# Nanobody edits against a Streptomyces ACT domain-containing protein

The target was an ACT domain-containing protein from Streptomyces.

Target sequence: MDHYIVSADLVPGNRSTSLRIMATLHSRNADIHEVSFRRRPAGTSVFSAVVCADPERLDHLVAALGRLVHVTGVTARRTPQVLRQP

Starting nanobody, numbered sequentially rather than by an antibody scheme: QVQLQESGGGLVQPGGSLRLSCAASGFTSSIQNMRWYRQAPGEEREFVAFIYVKVGVTNYADSVKGRFTISRDNGKNTLYLQMNSLKPEDTAVYFCVAQGTSGEESWGQGTQVTVSS

The two are predicted to dock like this:
């Protein structure tokens, strides 16, 4: 398993989409380490989460986020920190 | 960098169809998603459709769902927008957009679609 930053671009002016993103992450048992929300100029927004997942789970998560109302794009990238050891 | 070139725009009557193409070149291996946006005169740019390259998931604006289909040619880095049942309110300049791993966006110069009798 690796850490990934998953980001969803959102249309302007919609507060409920962040709740739907969190609900989607929760319902898919995403191992969430960080979340952030950033509003950009012109009112567009980016919701990002750092998750620990394997590649198949990451693909399913990205697909679920990409189907949400008001999501206009999704990116995912592996973080520089590869693994946490107990 | 990624360069994008749209084509396929034109004049069509209401109820007609058009297919837009967007050819991607340059560092295309970095592309994670591709999108269509449109902008009518005096309006803000509006999201139309999105595809996530790796898994092929798509999403659409409500105003075009069921009428437009986004797709991609695996072998040629070409994005398509099939537009059916066109309405006068679909008249706009349509832009192709590619987004890479770090969130960077590349935009085409746009192609005009005019739906008028």
């Amino acid at each position: 398993m690796d850490h990934y930053i998953v980001s969803a671009d959102l249309v302007p002016g919609n507060r409920s989409t962040s709740l739907r993103i969190m609900a989607t992450l929760h319902s898919r048992n995403a191992d969430i380490h960080e979340v952030s929300f950033r509003r950009r100029p012109a009112g567009t927004s980016v919701f990002s989460a750092v998750v620990c997942a394997d590649p198949e789970r990451l693909d399913h998560l990205v697909a679920a986020l990409g189907r949400l109302v008001h999501v206009t794009g999704v990116t995912a990238r592996r973080t520089p920190q590869v693994l946490r050891q107990p | 960098q990624v360069q994008l070139q749209e084509s396929g725009g034109g004049l069509v009557q209401p109820g007609g169809s058009l297919r837009l193409s967007c050819a991607a070149s340059g560092f295309t291996s970095s592309i994670q998603n591709m999108r269509w946006y449109r902008q009518a005169p005096g309006e803000e740019r509006e999201f139309v459709a999105f595809i996530y390259v790796k898994v092929g998931v798509t999403n659409y604006a409500d105003s075009v769902k069921g009428r437009f289909t986004i797709s991609r040619d695996n072998g040629k880095n070409t994005l398509y927008l099939q537009m059916n049942s066109l309405k006068p309110e679909d008249t706009a300049v349509y832009f192709c957009v590619a987004q890479g791993t770090s969130g960077e966006e590349s935009w085409g110069q746009g192609t005009q679609v005019t739906v008028s009798s």

All structures and binding outcomes described here were computed, not measured.

Trial 1. Against the target, T101A made for a better predicted binder than the starting design. In this CDR3 position, both threonine and alanine packed against R77 on a target strand. The hydroxyl and branching of threonine appeared dispensable, although the contacts did not explain the gain. The variant became the working design.

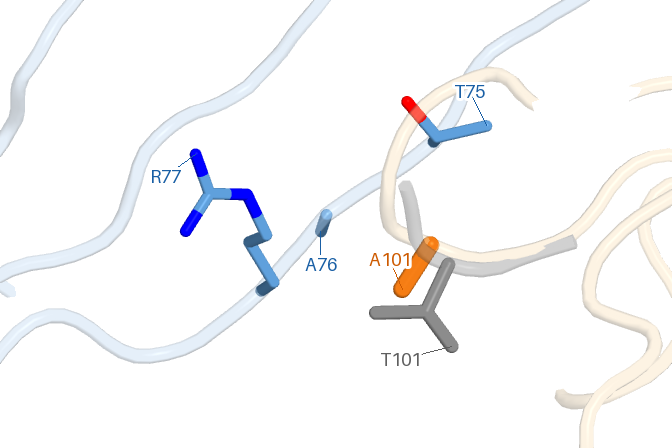
T101A beside target T75, A76 and R77, with the old side chain in gray, the new one in orange and target residues in blue. Dashes in these pictures mark polar contacts in a single prediction; the description keeps to bonds found in a majority of the models.

Trial 2. F50Y was predicted to bind more loosely than the working design. The CDR2 phenylalanine lay against target G66, T72 and G73. Tyrosine kept that packing and added a hydrogen bond to the G66 backbone, which may not have repaid the cost of burying a hydroxyl. F50 was retained.

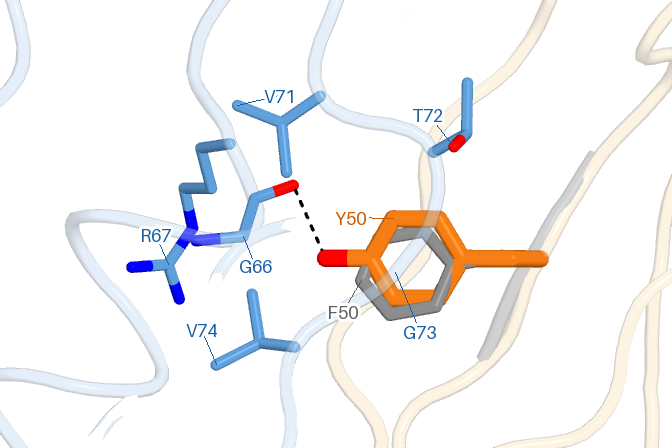
F50Y with target G66, T72, G73 and their neighbors.

Trial 3. With Q32R, R35Y and A101I installed, the nanobody was predicted to be a far inferior binder. In CDR1, Q32 had touched target T75 and hydrogen-bonded to the A76 backbone, while R35 had formed a salt bridge with target D9 and bonded to the T72 backbone. A101 had rested on target R77. The variant could not be placed reliably, so its contacts were unknown. Removing the charge opposite D9 was one plausible cause, and all three edits were dropped.

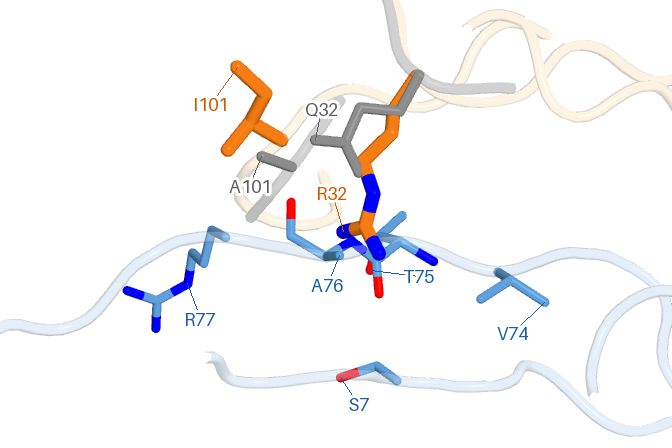
Q32R and A101I near target T75, A76 and R77, with the variant laid onto the earlier design's pose.

Trial 4. Predicted binding under Y52V, N59T and G100S was severely impaired. In CDR2, Y52 had covered target V62 and V74, and N59 had hydrogen-bonded to the target backbone at G66, L68 and V71. G100 in CDR3 had only grazed target T75. No dependable pose emerged. Shorter, branched side chains at 52 and 59 may have failed to reach their partners, but their effects were not separated. The edits were discarded.

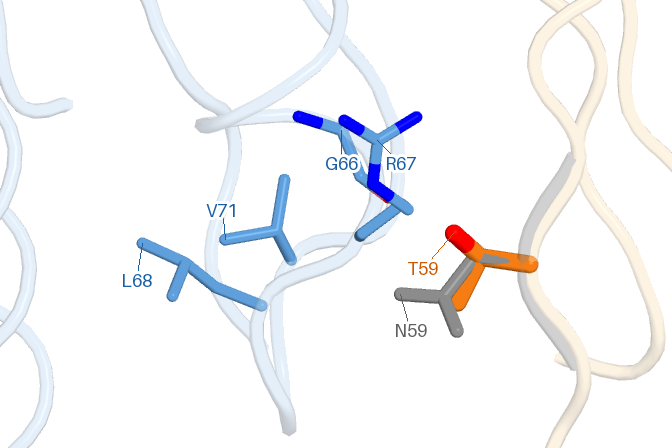
N59T near target G66, L68 and V71, with the variant superimposed on the earlier design's pose.

Trial 5. For R35K, computed binding was higher. Lysine preserved the salt bridge to D9 and the hydrogen bond to the T72 backbone, both on target strands, while giving up arginine's packing on T72. Binder N33 now touched target G73, and the A101 backbone bonded to target T75. The slimmer cation may have let the surfaces settle together more easily. The edit was carried forward.

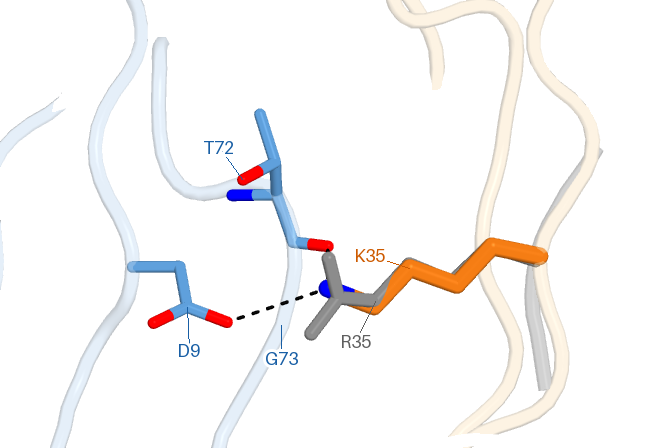
R35K with target D9, T72 and G73.

Trial 6. Against the target, S102T made for an essentially unchanged binder in the prediction. This CDR3 serine had scarcely reached target R77, whereas threonine, with its extra methyl group, packed against it. Binder N33 meanwhile lost its contact with target G73. The working design kept serine.

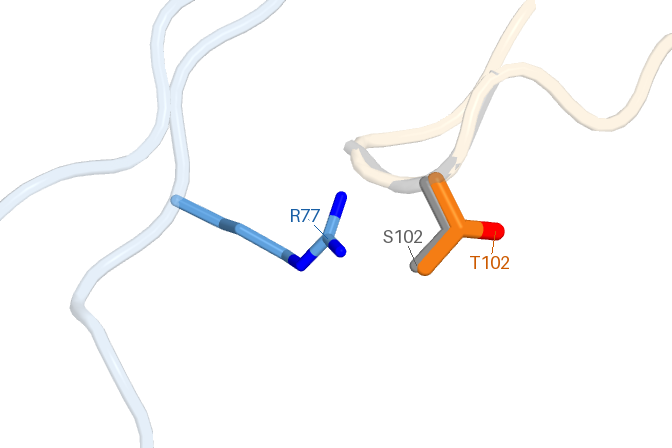
S102T beside target R77.

Trial 7. The combination of N33Y, N59E and S102E was predicted to bind far more loosely. N33 in CDR1 had bonded to the backbone of target V74 and touched G73, N59 had bonded to the target backbone around L68, and S102 had brushed target R77. The new pose was too uncertain to interpret. Tyrosine's bulk or glutamate's inability to donate hydrogen bonds could have disrupted backbone recognition. None of the edits was kept.

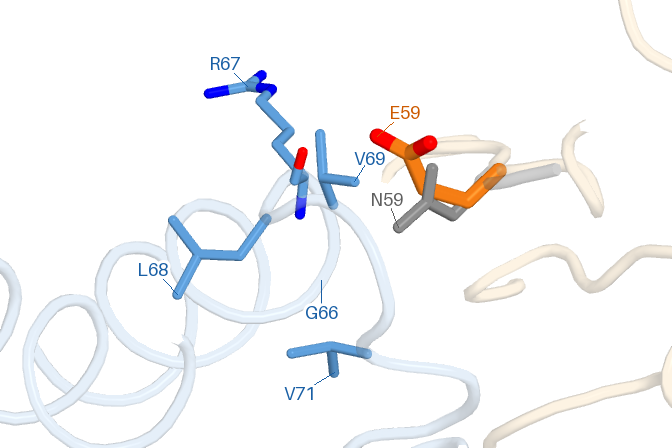
N59E near target G66, R67, L68, V69 and V71.

Trial 8. With S102K installed, the nanobody was expected to be an equivalent binder. Lysine packed against target R77 despite their like charges, binder F50 gained contact with target V74, and binder N33 lost contact with target G73. As with threonine, closer contact at 102 brought no evident benefit, and the edit was not adopted.

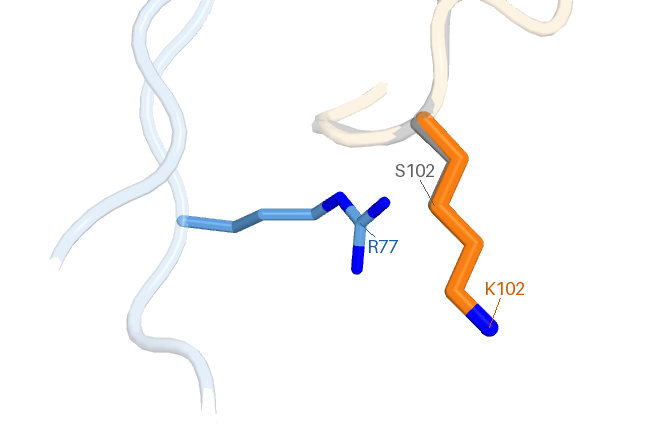
S102K beside target R77.

Trial 9. Modelled binding under K54R, V55L and S102T was improved. In CDR2, arginine kept the salt bridge to D59 on the target helix, though without lysine's packing. Leucine reached target V62 as well as D59, and binder V57 gained contact with target G66. T102 met target R77, while binder N33 lost target G73. Since S102T alone had been neutral, the gain probably came from the CDR2 pair, perhaps through fuller hydrophobic coverage of the helix. All three edits entered the working design.

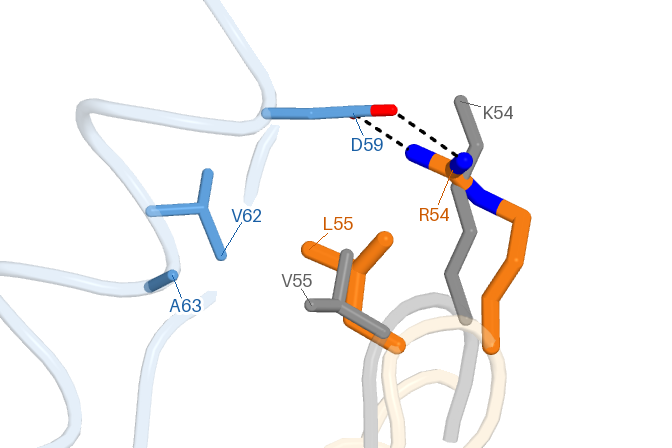
V55L and K54R with target D59, V62 and A63.

Trial 10. For A101P, predicted binding held steady. Like alanine, proline packed against target R77 and made a backbone hydrogen bond to target T75. CDR3 apparently accommodated the rigid ring without profiting from it, and A101 stayed.

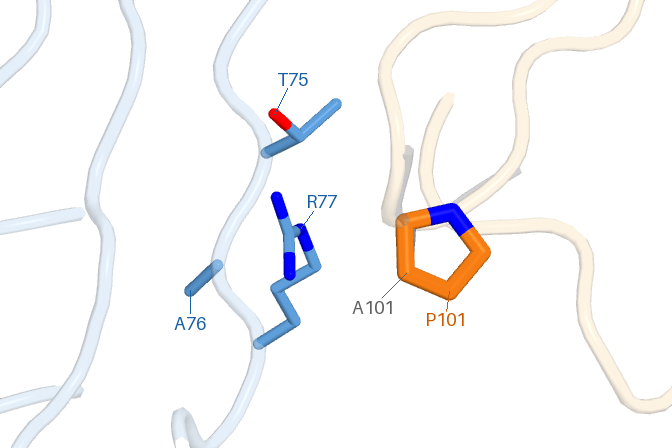
A101P beside target T75, A76 and R77.

Trial 11. Against the target, Q32E made for a worse predicted binder. Both glutamine and glutamate hydrogen-bonded to the backbone of target A76, so the contacts left the decline unexplained. A carboxylate is costlier to strip of water than an amide, which may have mattered without a salt bridge to compensate. Q32 was retained.

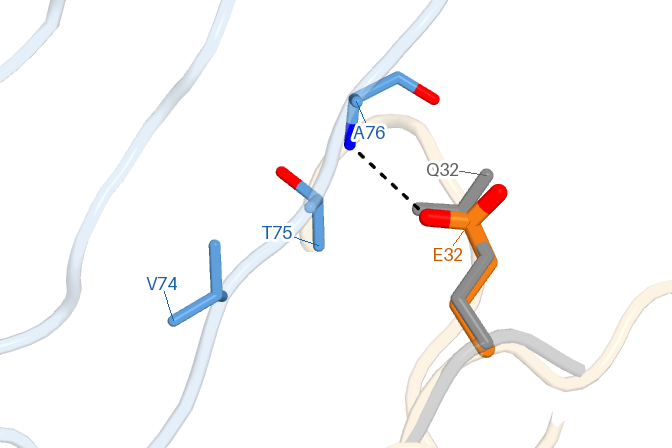
Q32E with target V74, T75 and A76.

Trial 12. The variant carrying K35R, L55V and T102F was predicted to bind less tightly. Arginine kept the salt bridge to target D9 but lost the T72 backbone bond, valine no longer reached target V62, and phenylalanine still lay on target R77. Binder R54 gained packing on target D59, but binder F50, V57 and A101 lost their respective contacts with target V71, G66 and T75. Reversing two earlier edits was a likely cause, although T102F could not be excluded. The set was dropped.

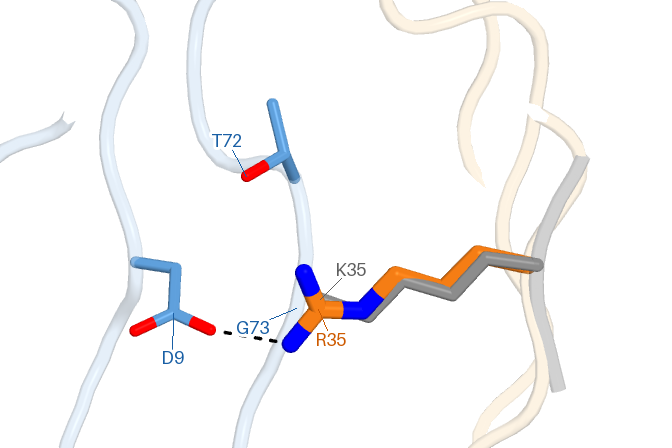
K35R with target D9, T72 and G73.

Trial 13. With V57T, N59D and G100A installed, the nanobody was modelled as a much inferior binder. Packing from position 57 on target A63 and G66 faded, and aspartate made none of N59's hydrogen bonds to the target backbone. Position 100 still only skimmed target T75. Aspartate lacks the amide donor that suits backbone carbonyls, suggesting a cause that this combined trial could not isolate. The edits were discarded.

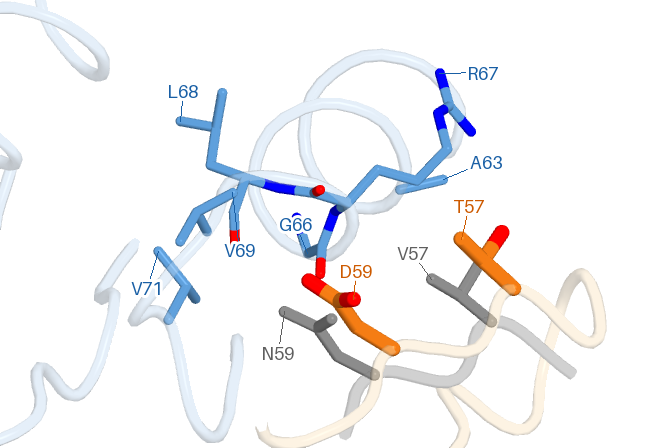
N59D and V57T near target A63, G66, R67, L68 and V71.

Trial 14. Predicted binding under K35N was impaired. Asparagine kept the hydrogen bond to the backbone of target T72, but the short, neutral side chain could not form the salt bridge to target D9. This single edit pointed to the value of a positive charge here, and K35 remained.

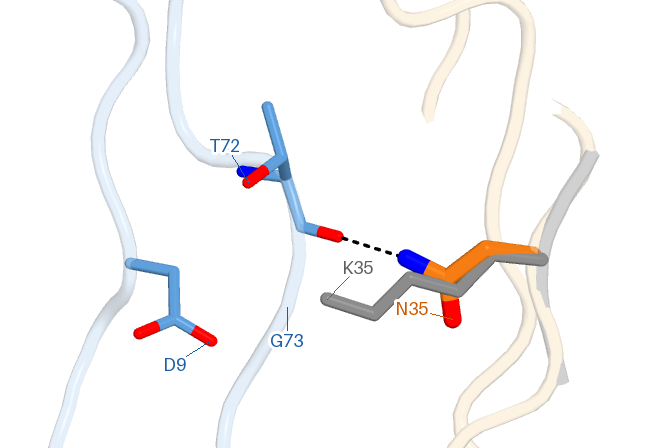
K35N with target D9, T72 and G73.

Trial 15. For A101R, computed binding was about level. Arginine still packed against target R77, while the backbone hydrogen bond to target T75 disappeared. That bond therefore seemed dispensable, and the position tolerant of a long side chain. The working design kept alanine.

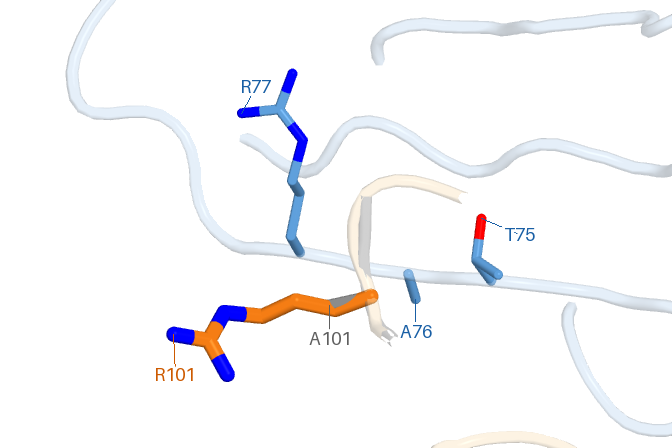
A101R beside target T75, A76 and R77.

Trial 16. Against the target, F50W made for a poorer predicted binder. Tryptophan kept the packing on target G66, T72 and G73, extended to V74, and exchanged packing on V71 for a hydrogen bond to its backbone. Binder N59 lost its own bond to V71, suggesting competition. Like tyrosine, tryptophan brought extra bulk and a polar group to a site apparently better suited to phenylalanine, which was retained.

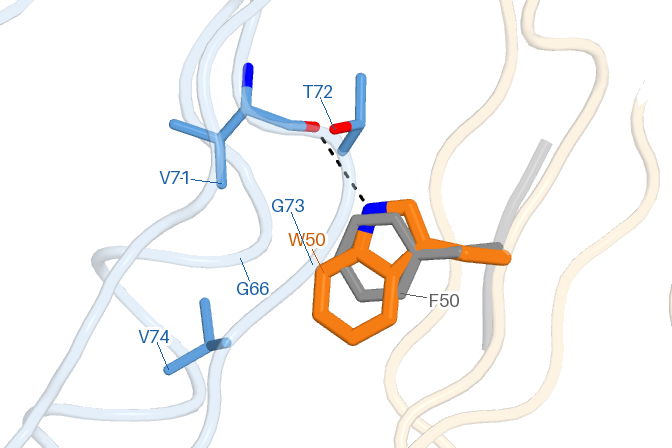
F50W with target G66, V71, T72, G73 and V74.

The best design overall came from trial 9 and carried R35K, K54R, V55L, T101A and S102T. It was predicted to bind far better than the starting nanobody, with a confidently modelled interface.

Final sequence: QVQLQESGGGLVQPGGSLRLSCAASGFTSSIQNMKWYRQAPGEEREFVAFIYVRLGVTNYADSVKGRFTISRDNGKNTLYLQMNSLKPEDTAVYFCVAQGATGEESWGQGTQVTVSS

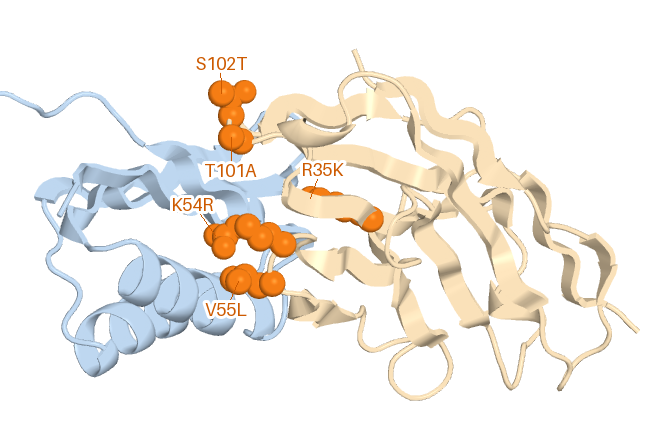
The whole final complex, with the target in pale blue, the binder in pale orange and side chains that differ from the start as orange spheres.

The predictions favored a binder that met the target's aspartates with positive charges: lysine at 35 opposite D9, in preference to arginine or asparagine, and a basic residue at 54 opposite D59. They also favored hydrophobic packing across the target's helix and adjoining strand, supplied by framework F47 and by F50, Y52, L55 and V57 in CDR2. Neutral amides at binder positions 32, 33 and 59 engaged the target backbone, and binder Q99 bonded to target D9. Every variant that replaced N59 fared far worse, although each also carried other edits.

Binder positions 101 and 102, beside target R77, were more permissive, though alanine was preferred to threonine at 101. The predictions argued against removing the charge at 35, exchanging backbone-binding amides for acids, or putting a larger, more polar ring at 50, even when it added a hydrogen bond.